# Side-chain substitutions in a minibinder against a beta-lactamase hydrolase-like protein

The target was the beta-lactamase hydrolase-like protein phosphatase-like domain-containing protein from unclassified Betaproteobacteria.

Target sequence: MQQLLFTGLFMNHTPHWITDEIAISGQISVENLHDIKKMGFKSIICNRPDFESDKKQPTKISIENEAKNLGISFEFLPVSSNYQSEEEASKMATHLDKLPKPILAYCRTGGRCSSLIGLSVQLGFYKF

Starting binder sequence: EIEKIIEIMFEIQAGNSNSPSKYEKFEELADKLLAELDELKKKDPREVLDYVKEFGGKLDEVAEKYDDFSDESANAMMSVQVKFLKVLNQ

Modelled complex:
């Protein structure tokens, strides 16, 4: 039986699996990294630029440092909310293909991750 | 339709989130959108990508504009977004 989780250790944005090996989510926190490790994730992709206007956004470096401490690979591929380029889609496809799996990609809500993956599929760079 | 789903998510957030009838209405609208995307893909698959981008953009917009837009609502919308993405990949 699963132990009760205290409020500060629960993931507010949950992973949403598109395959057995790739999930997307909204913003994660440094405190979430232990749960992310426990779930079996081997890699994280951050699609969110630092210093967007919400007060509680952790920096990518703080997430990256904790991922490194836990042995989780980390890639930073920031994209804007309403535009993703062919170059960004190509880089995303490369990460999804080459990074140790399972992979968690995140941004503010997961919407940008979805758009970027969708563009990668449409352009023929990626298929899942 | 996308704006209607967002409105229902705010209604769920404001009320008792354990009410099955509120989640049932959200799921009905999500199913309608998925059926529309399945038909749209048969005609023009590029339009499905536009739908994915529009839904994700609306989610980002609402999350940015409303400090009290809940993580639970965002997670529910993301579960729908993943379904849209899977239609595109088919």
């Amino acid at each position: 039986m699963q132990q009760l989780l205290f409020t500060g250790l629960f993931m507010n944005h949950t992973p949403h699996w598109i395959t057995d090996e790739i999930a997307i989510s909204g913003q994660i926190s440094v405190e979430n990294l232990h749960d992310i490790k426990k779930m079996g994730f081997k890699s994280i992709i951050c699609n969110r630029p630092d210093f967007e206007s919400d007060k509680k956004q952790p920096t990518k470096i703080s997430i990256e440092n904790e991922a490194k401490n836990l042995g989780i690979s980390f890639e930073f591929l920031p994209v804007s909310s309403n535009y993703q380029s062919e170059e960004e889609a190509s880089k995303m496809a490369t990460h999804l293909d080459k990074l140790p799996k399972p992979i968690l990609a995140y941004c503010r809500t997961g919407g940008r991750c979805s758009s970027l993956i969708g563009l990668s599929v449409q352009l023929g760079f990626y298929k899942f | 339709e996308i704006e209607k789903i967002i409105e229902i998510m705010f209604e769920i957030q404001a009320g008792n989130s354990n009410s099955p009838s509120k989640y049932e209405k959200f799921e009905e609208l999500a199913d309608k959108l998925l059926a529309e995307l399945d038909e749209l893909k048969k005609k023009d698959p590029r339009e499905v990508l536009d739908y994915v981008k529009e839904f994700g953009g609306k989610l980002d917009e609402v999350a940015e504009k409303y400090d009290d837009f809940s993580d639970e609502s965002a997670n529910a919308m993301m579960s729908v977004q993943v379904k849209f993405l899977k239609v595109l990949n088919q």

All structures and binding effects described here were predicted computationally rather than measured.

## Binder positions 53 and 86

In the first trial, introducing K53→I into the starting binder boosted predicted binding. The lysine, on helix 3, had only grazed target Q84 and S115, whereas isoleucine rested against S115. A compact, uncharged side chain may have settled there more readily than a long, flexible one. This variant became the baseline, the design on which further substitutions were made.

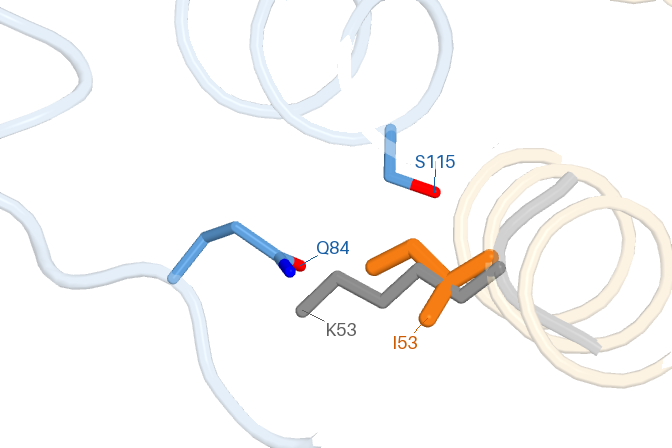
K53→I beside target Q84 and S115, with the old side chain in gray, the new one in orange and target residues in blue. In every panel, a dashed line is a polar contact in that particular model; a bond that most other predictions lack is treated as absent in the text.

The modelled effect of K86→L, on helix 4, was strongly unfavorable. Lysine had lain against target I18, while leucine turned to F128, and binder N75 lost hydrogen bonds to target T14 and H16. Leucine would ordinarily suit such nonpolar neighbors, so the local contacts did not explain the size of the loss. The baseline kept K86.

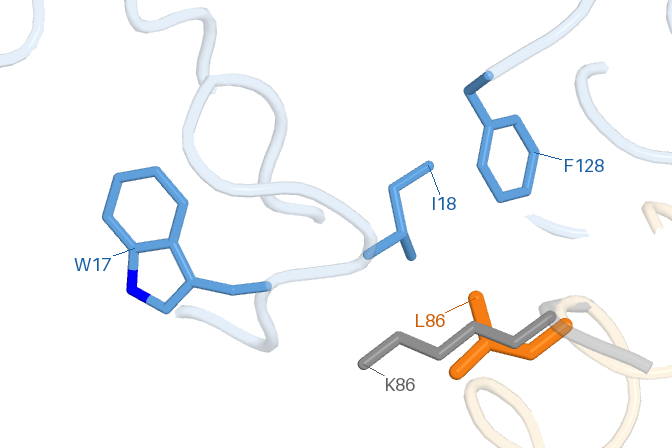
K86→L with target W17, I18 and F128.

## The middle of helix 4

M78→R/Q81→M/L85→I rendered the binder less potent in the prediction and was not retained. M78 had nestled among target H16, I24, T109 and G110; arginine exchanged G110 for S25 and hydrogen-bonded to the T109 backbone. M81 touched target G111 as well as S114, and I85 kept the leucine's partners. Binder D60 lost its salt bridge to target R108. No single substitution could be blamed from this trial alone.

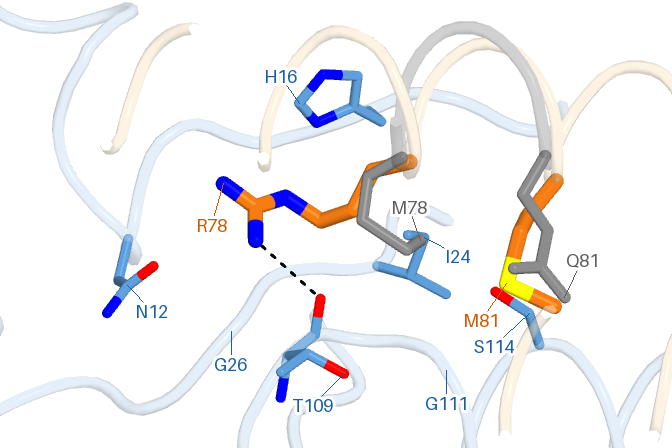
M78→R and Q81→M with target H16, I24, T109, G111 and S114.

M78→R alone was expected to make a far looser binder than the baseline. Arginine formed hydrogen bonds to target H16 and the T109 backbone, but it left G110, and binder D71 came away from target N12 and H13. The new bonds probably could not repay the cost of putting a bulky, charged group in a partly nonpolar site. Methionine stayed.

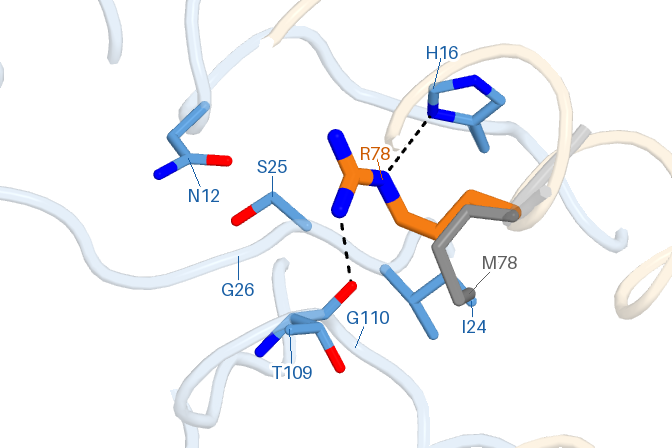
M78→R with target H16, I24, S25, T109 and G110.

## Helix 3 and the adjoining face of helix 4

The P45→A/L49→Y/I53→H variant was judged an improved binder by the prediction. Alanine, like proline, only skirted target Q122. Tyrosine kept the leucine's contacts with G118, L119 and Q122 on a target helix, while histidine gave up S115 for a hydrogen bond to the backbone of target N82. Binder Q81 also gained a hydrogen bond to the target G111 backbone. The gain belonged to the group as a whole, and all three substitutions entered the baseline.

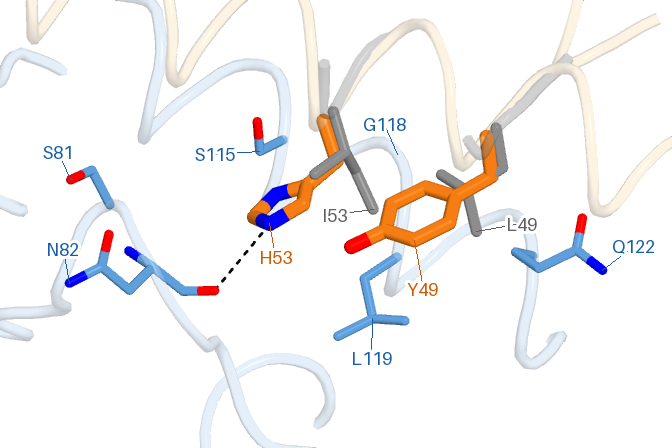
L49→Y and I53→H with target N82, S115, G118, L119 and Q122.

Weaker binding was computed for R46→K/A74→Q/Q81→M. Lysine largely withdrew from target Q122, which arginine had touched. Q74 reached target T109 and hydrogen-bonded to its backbone, but M81, although still against S114, could not reproduce the glutamine's bond to G111. The salt bridge from binder D60 to target R108 also disappeared. These losses may have outweighed the new bond, and the set was discarded.

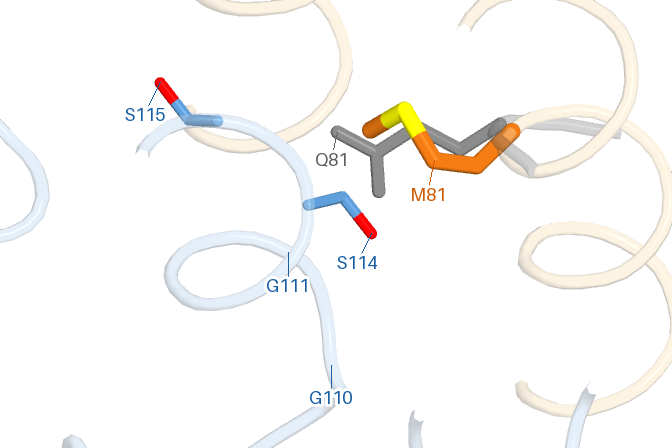
Q81→M with target G110, G111, S114 and S115.

Swapped into the baseline, V52→L/G57→V/D71→E left predicted binding essentially unaltered. The longer L52 made fuller contact with target S114 and S115, and V57 just brushed S81 and N82. Glutamate at 71 stayed against target N12 but lost the aspartate's hydrogen bonds to N12 and H13. Gains and losses may have cancelled, or each may have been small. The baseline was unchanged.

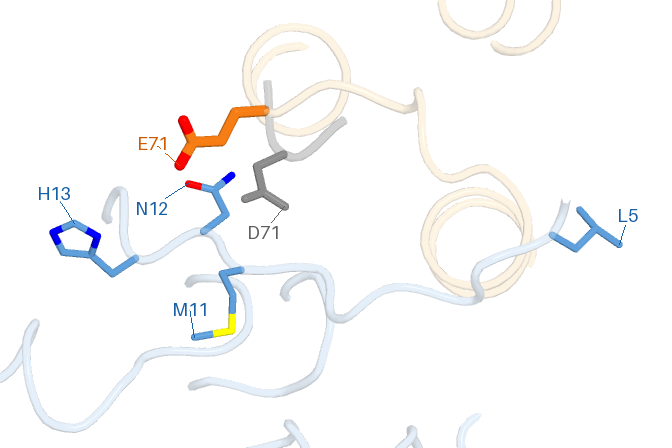
D71→E with target M11, N12 and H13.

## Helix 4 opposite target H16 and T109–S114

The predicted effect of R46→K/M78→R/S79→D was unfavorable. K46 again drew back from target Q122. R78 bonded to the target T109 backbone but abandoned I24 and G110, and D79 hydrogen-bonded to H16, which serine had scarcely reached. Binder D60 lost its hold on target S81 and R108. Added polar bonds evidently did not compensate, and none of the substitutions was kept.

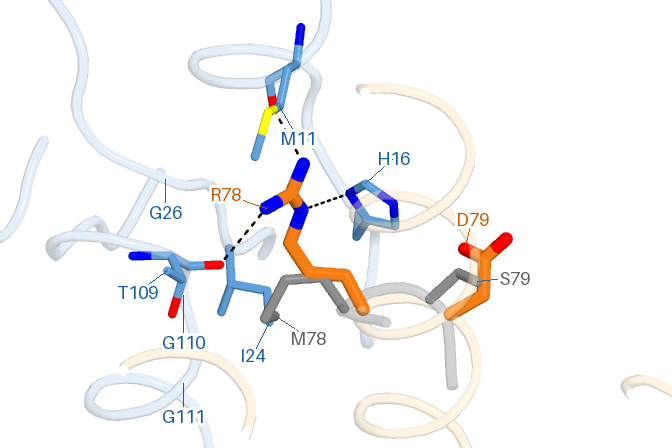
M78→R and S79→D with target H16, I24, T109 and G110.

M78→R, now tried alone on the baseline containing Y49 and H53, rendered the binder less potent as modelled. Arginine reached target S25 and the T109 backbone at the expense of I24 and G110, and binder E64 lost its salt bridge to target R108. Since arginine was unfavorable on both baselines, the site appeared to prefer the flexible, nonpolar methionine, which was retained.

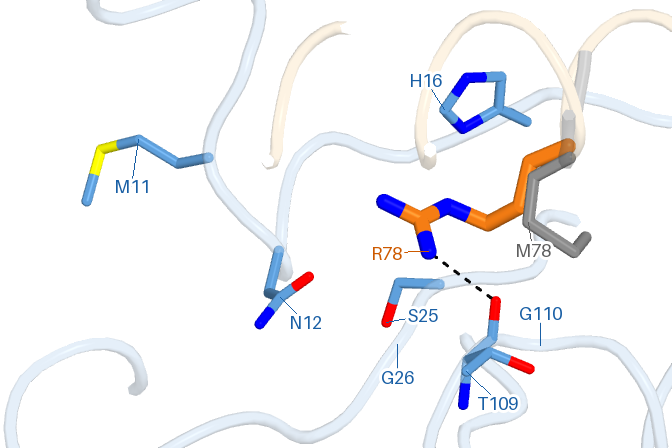
M78→R with target H16, S25, T109 and G110.

Q81→M alone was predicted to loosen binding greatly. Methionine preserved the contact with target S114 but had no amide with which to bond to the G111 backbone. Binder R46 also left target Q122, and D60 lost its salt bridge to R108. The result suggested that position 81 needed polar character as well as length, and glutamine remained.

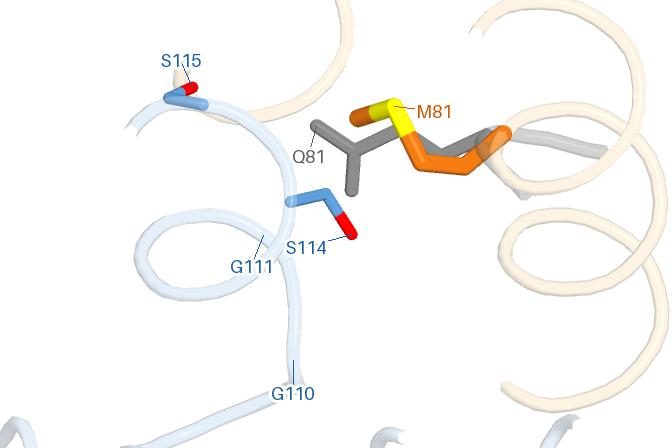
Q81→M with target G110, G111, S114 and S115.

## The two ends of helix 4 and nearby helix 3 positions

For A45→G/L59→F/N75→Q, the computed verdict was a severely impaired binder. Position 45 remained marginal to target Q122, and F59 touched T109 as leucine had. N75 had hydrogen-bonded to target H16 and the backbones of N12 and T14, whereas Q75 engaged only H16. The longer amide may have been out of register with this loop, although helix-weakening glycine or bulky phenylalanine could also have contributed. The variant was set aside.

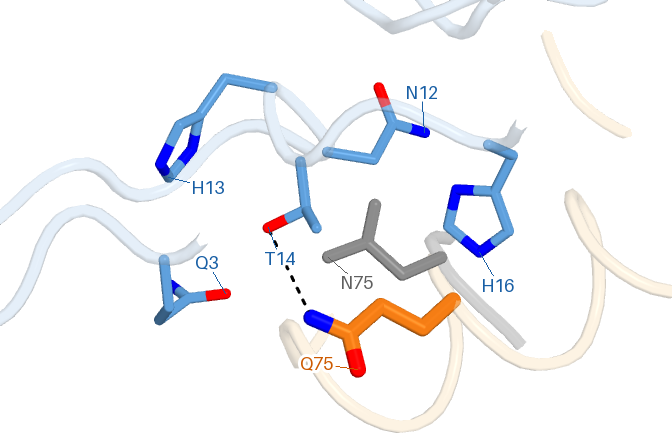
N75→Q with target N12, H13, T14 and H16.

Essentially unaltered binding was computed for V52→M/D71→P/K86→Q. M52 spread across target S114, S115 and G118, proline traded the aspartate's bonds to N12 and H13 for contact with M11, and Q86 made no lasting target contact. Binder D60 also lost its salt bridge to target R108. These interactions thus seemed dispensable, at least alongside a larger residue 52, so the earlier K86→L penalty was hard to ascribe simply to removing lysine. The baseline stood.

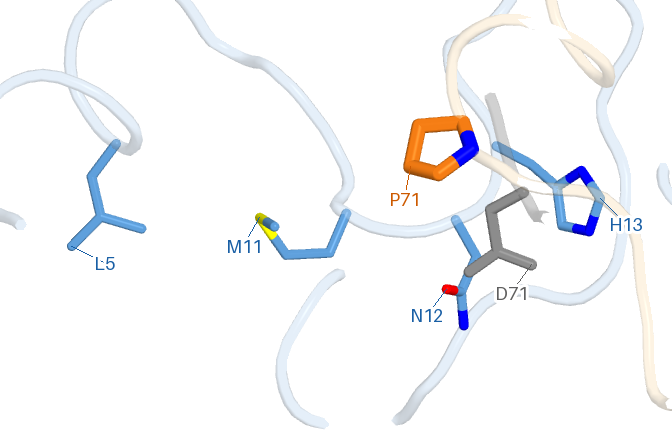
D71→P with target M11, N12 and H13.

Introducing D71→E/L85→F/N89→V sharply impaired predicted binding. E71 barely reached target N12 and T14. F85 added G118 to the leucine's partners, target I18, S114, I117 and F128, while V89 touched V121 and F128 but lost the asparagine's hydrogen bond to the F128 backbone. The binder shifted on the target, pulling its Y49 off G118 and Q122. Because D71→E had been tolerated in another combination, crowding at 85 or the lost bond at 89 seemed likelier causes. None was carried forward.

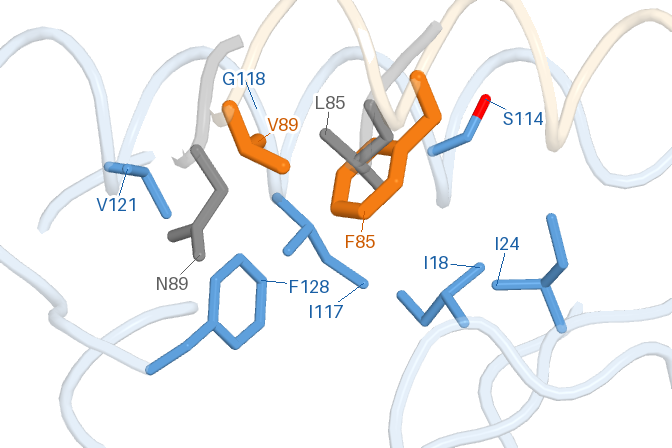
L85→F and N89→V with target I18, I117, G118, V121 and F128.

## The target-facing side of helix 3

The modelled effect of R46→K alone was about neutral. Lysine kept the positive charge but retained little of the arginine's contact with target Q122. That contact therefore seemed to matter little, and the losses in earlier combinations containing R46→K probably arose from the other substitutions. Arginine stayed in the baseline.

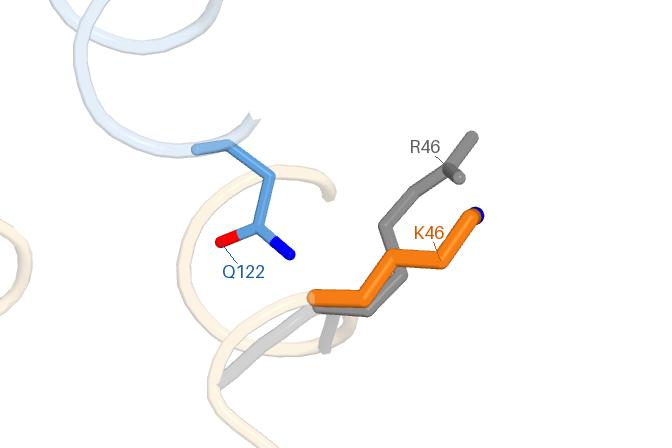
R46→K beside target Q122.

Y49→L, which restored the starting residue, rendered the binder far less potent in the prediction. Leucine touched the same target residues, G118, L119 and Q122, but binder H53 lost its bond to the target N82 backbone and R46 left Q122. The broad ring may have better covered the flat surface at G118 and helped to seat helix 3. This trial isolated the value of tyrosine in the presence of A45 and H53, and it was kept.

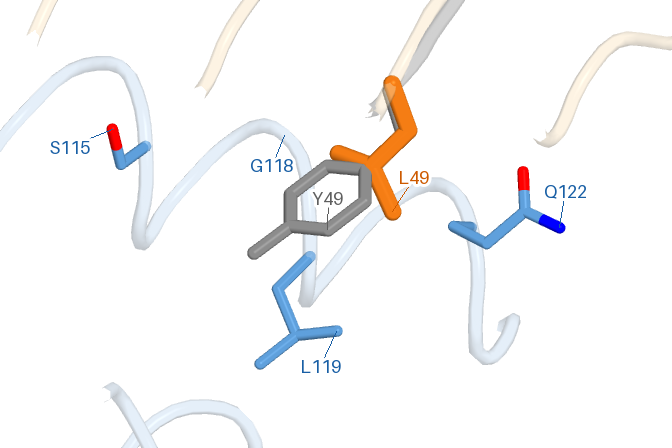
Y49→L with target S115, G118, L119 and Q122.

L59→M was expected to give a looser binder than the baseline. Methionine extended from target T109 to G111, while the neighboring binder D60 lost S81 and R108 and bonded to T109 instead. The shorter, branched leucine may have fitted this spot with less disturbance to its surroundings, and it was retained.

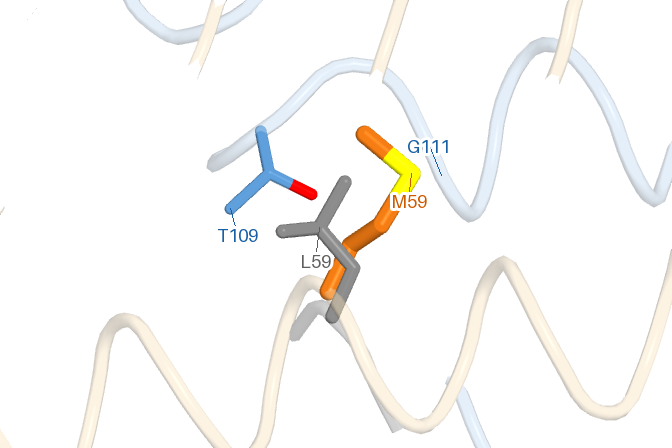
L59→M with target T109 and G111.

The E64→K variant was, by prediction, a greatly impaired binder. Glutamate had formed a salt bridge with target R108 and a hydrogen bond with target S53; lysine made neither and stayed at the fringe of R108. Binder N75 also lost its bonds to the target N12 and T14 backbones. Repulsion between like charges was a plausible cause, and E64 remained.

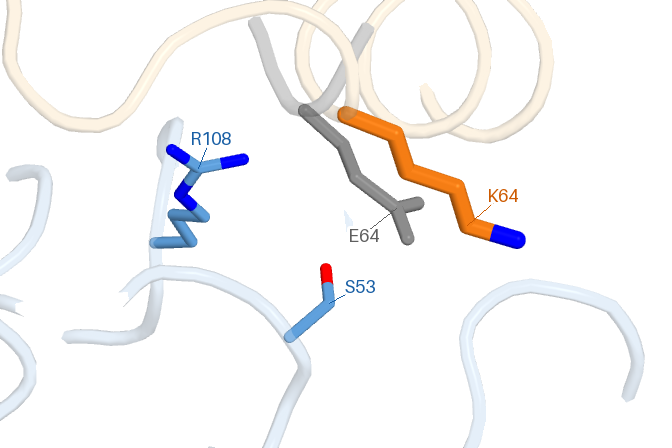
E64→K with target S53 and R108.

## Helix 4 beside the target N12–H16 segment

Much weaker binding was computed for N18→G/N75→V/S79→G. Binder position 18, in a loop, made no persistent target contact before or after, and G79 lost the serine's slight touch on target H16. V75 lay against target M11 and H16, but its side chain could form none of the asparagine's hydrogen bonds. Their loss was a likely contributor, although valine and glycine are also poor helix formers. The substitutions were not adopted.

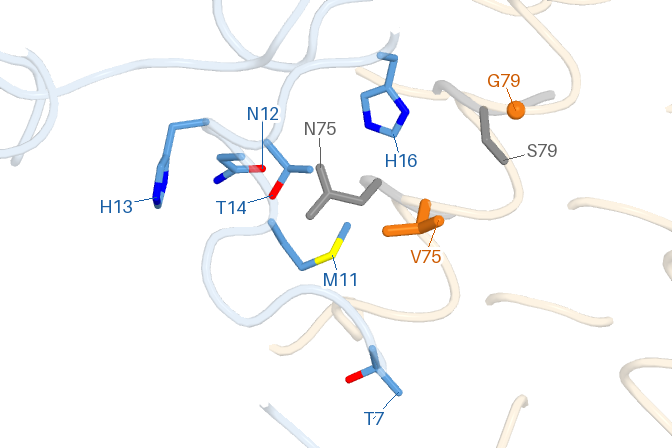
N75→V and S79→G with target N12, H13, T14 and H16.

## The interface and the preferences of the target

The best design overall was the baseline established in the fifth trial, which differed from the start by P45→A/L49→Y/K53→H. It had a confidently modelled interface and was predicted to bind far better than the starting binder.

Final binder sequence: EIEKIIEIMFEIQAGNSNSPSKYEKFEELADKLLAELDELKKKDAREVYDYVHEFGGKLDEVAEKYDDFSDESANAMMSVQVKFLKVLNQ

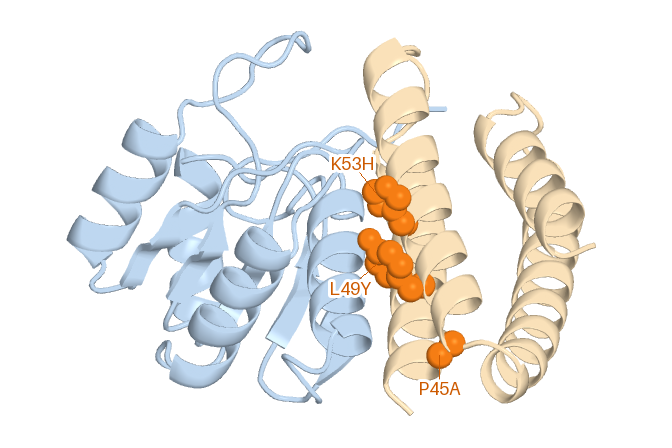
The final complex, with the target in pale blue, the binder in pale orange and side chains that differ from the start as orange spheres.

On binder helix 3, the predictions favored tyrosine at 49 over target G118, L119 and Q122, leucine at 59 against T109, and an acidic residue at 64 facing R108. H53, bonded to the target N82 backbone, was favored as part of a group. D60 paired with target R108 and R112, but it was never substituted, and its R108 bridge could be lost without a net penalty.

On helix 4, they favored nonpolar methionine at 78 among target H16, I24, T109 and G110, and glutamine at 81 for its bond to the G111 backbone. Evidence from combinations alone also supported a short amide at 75 along target N12–H16, leucine at 85 against I18, I117 and F128, and asparagine at 89 bonded to the F128 backbone. Binder position 46 accepted lysine, and positions 52 and 71 tolerated changes in combination.

The predictions argued against a positive charge at 64 or 78, leucine at 49 or 86, and methionine at 59 or 81. Extra contacts were not in themselves rewarded: the favored side chains were those whose size, polarity and charge matched the patch of target opposite them.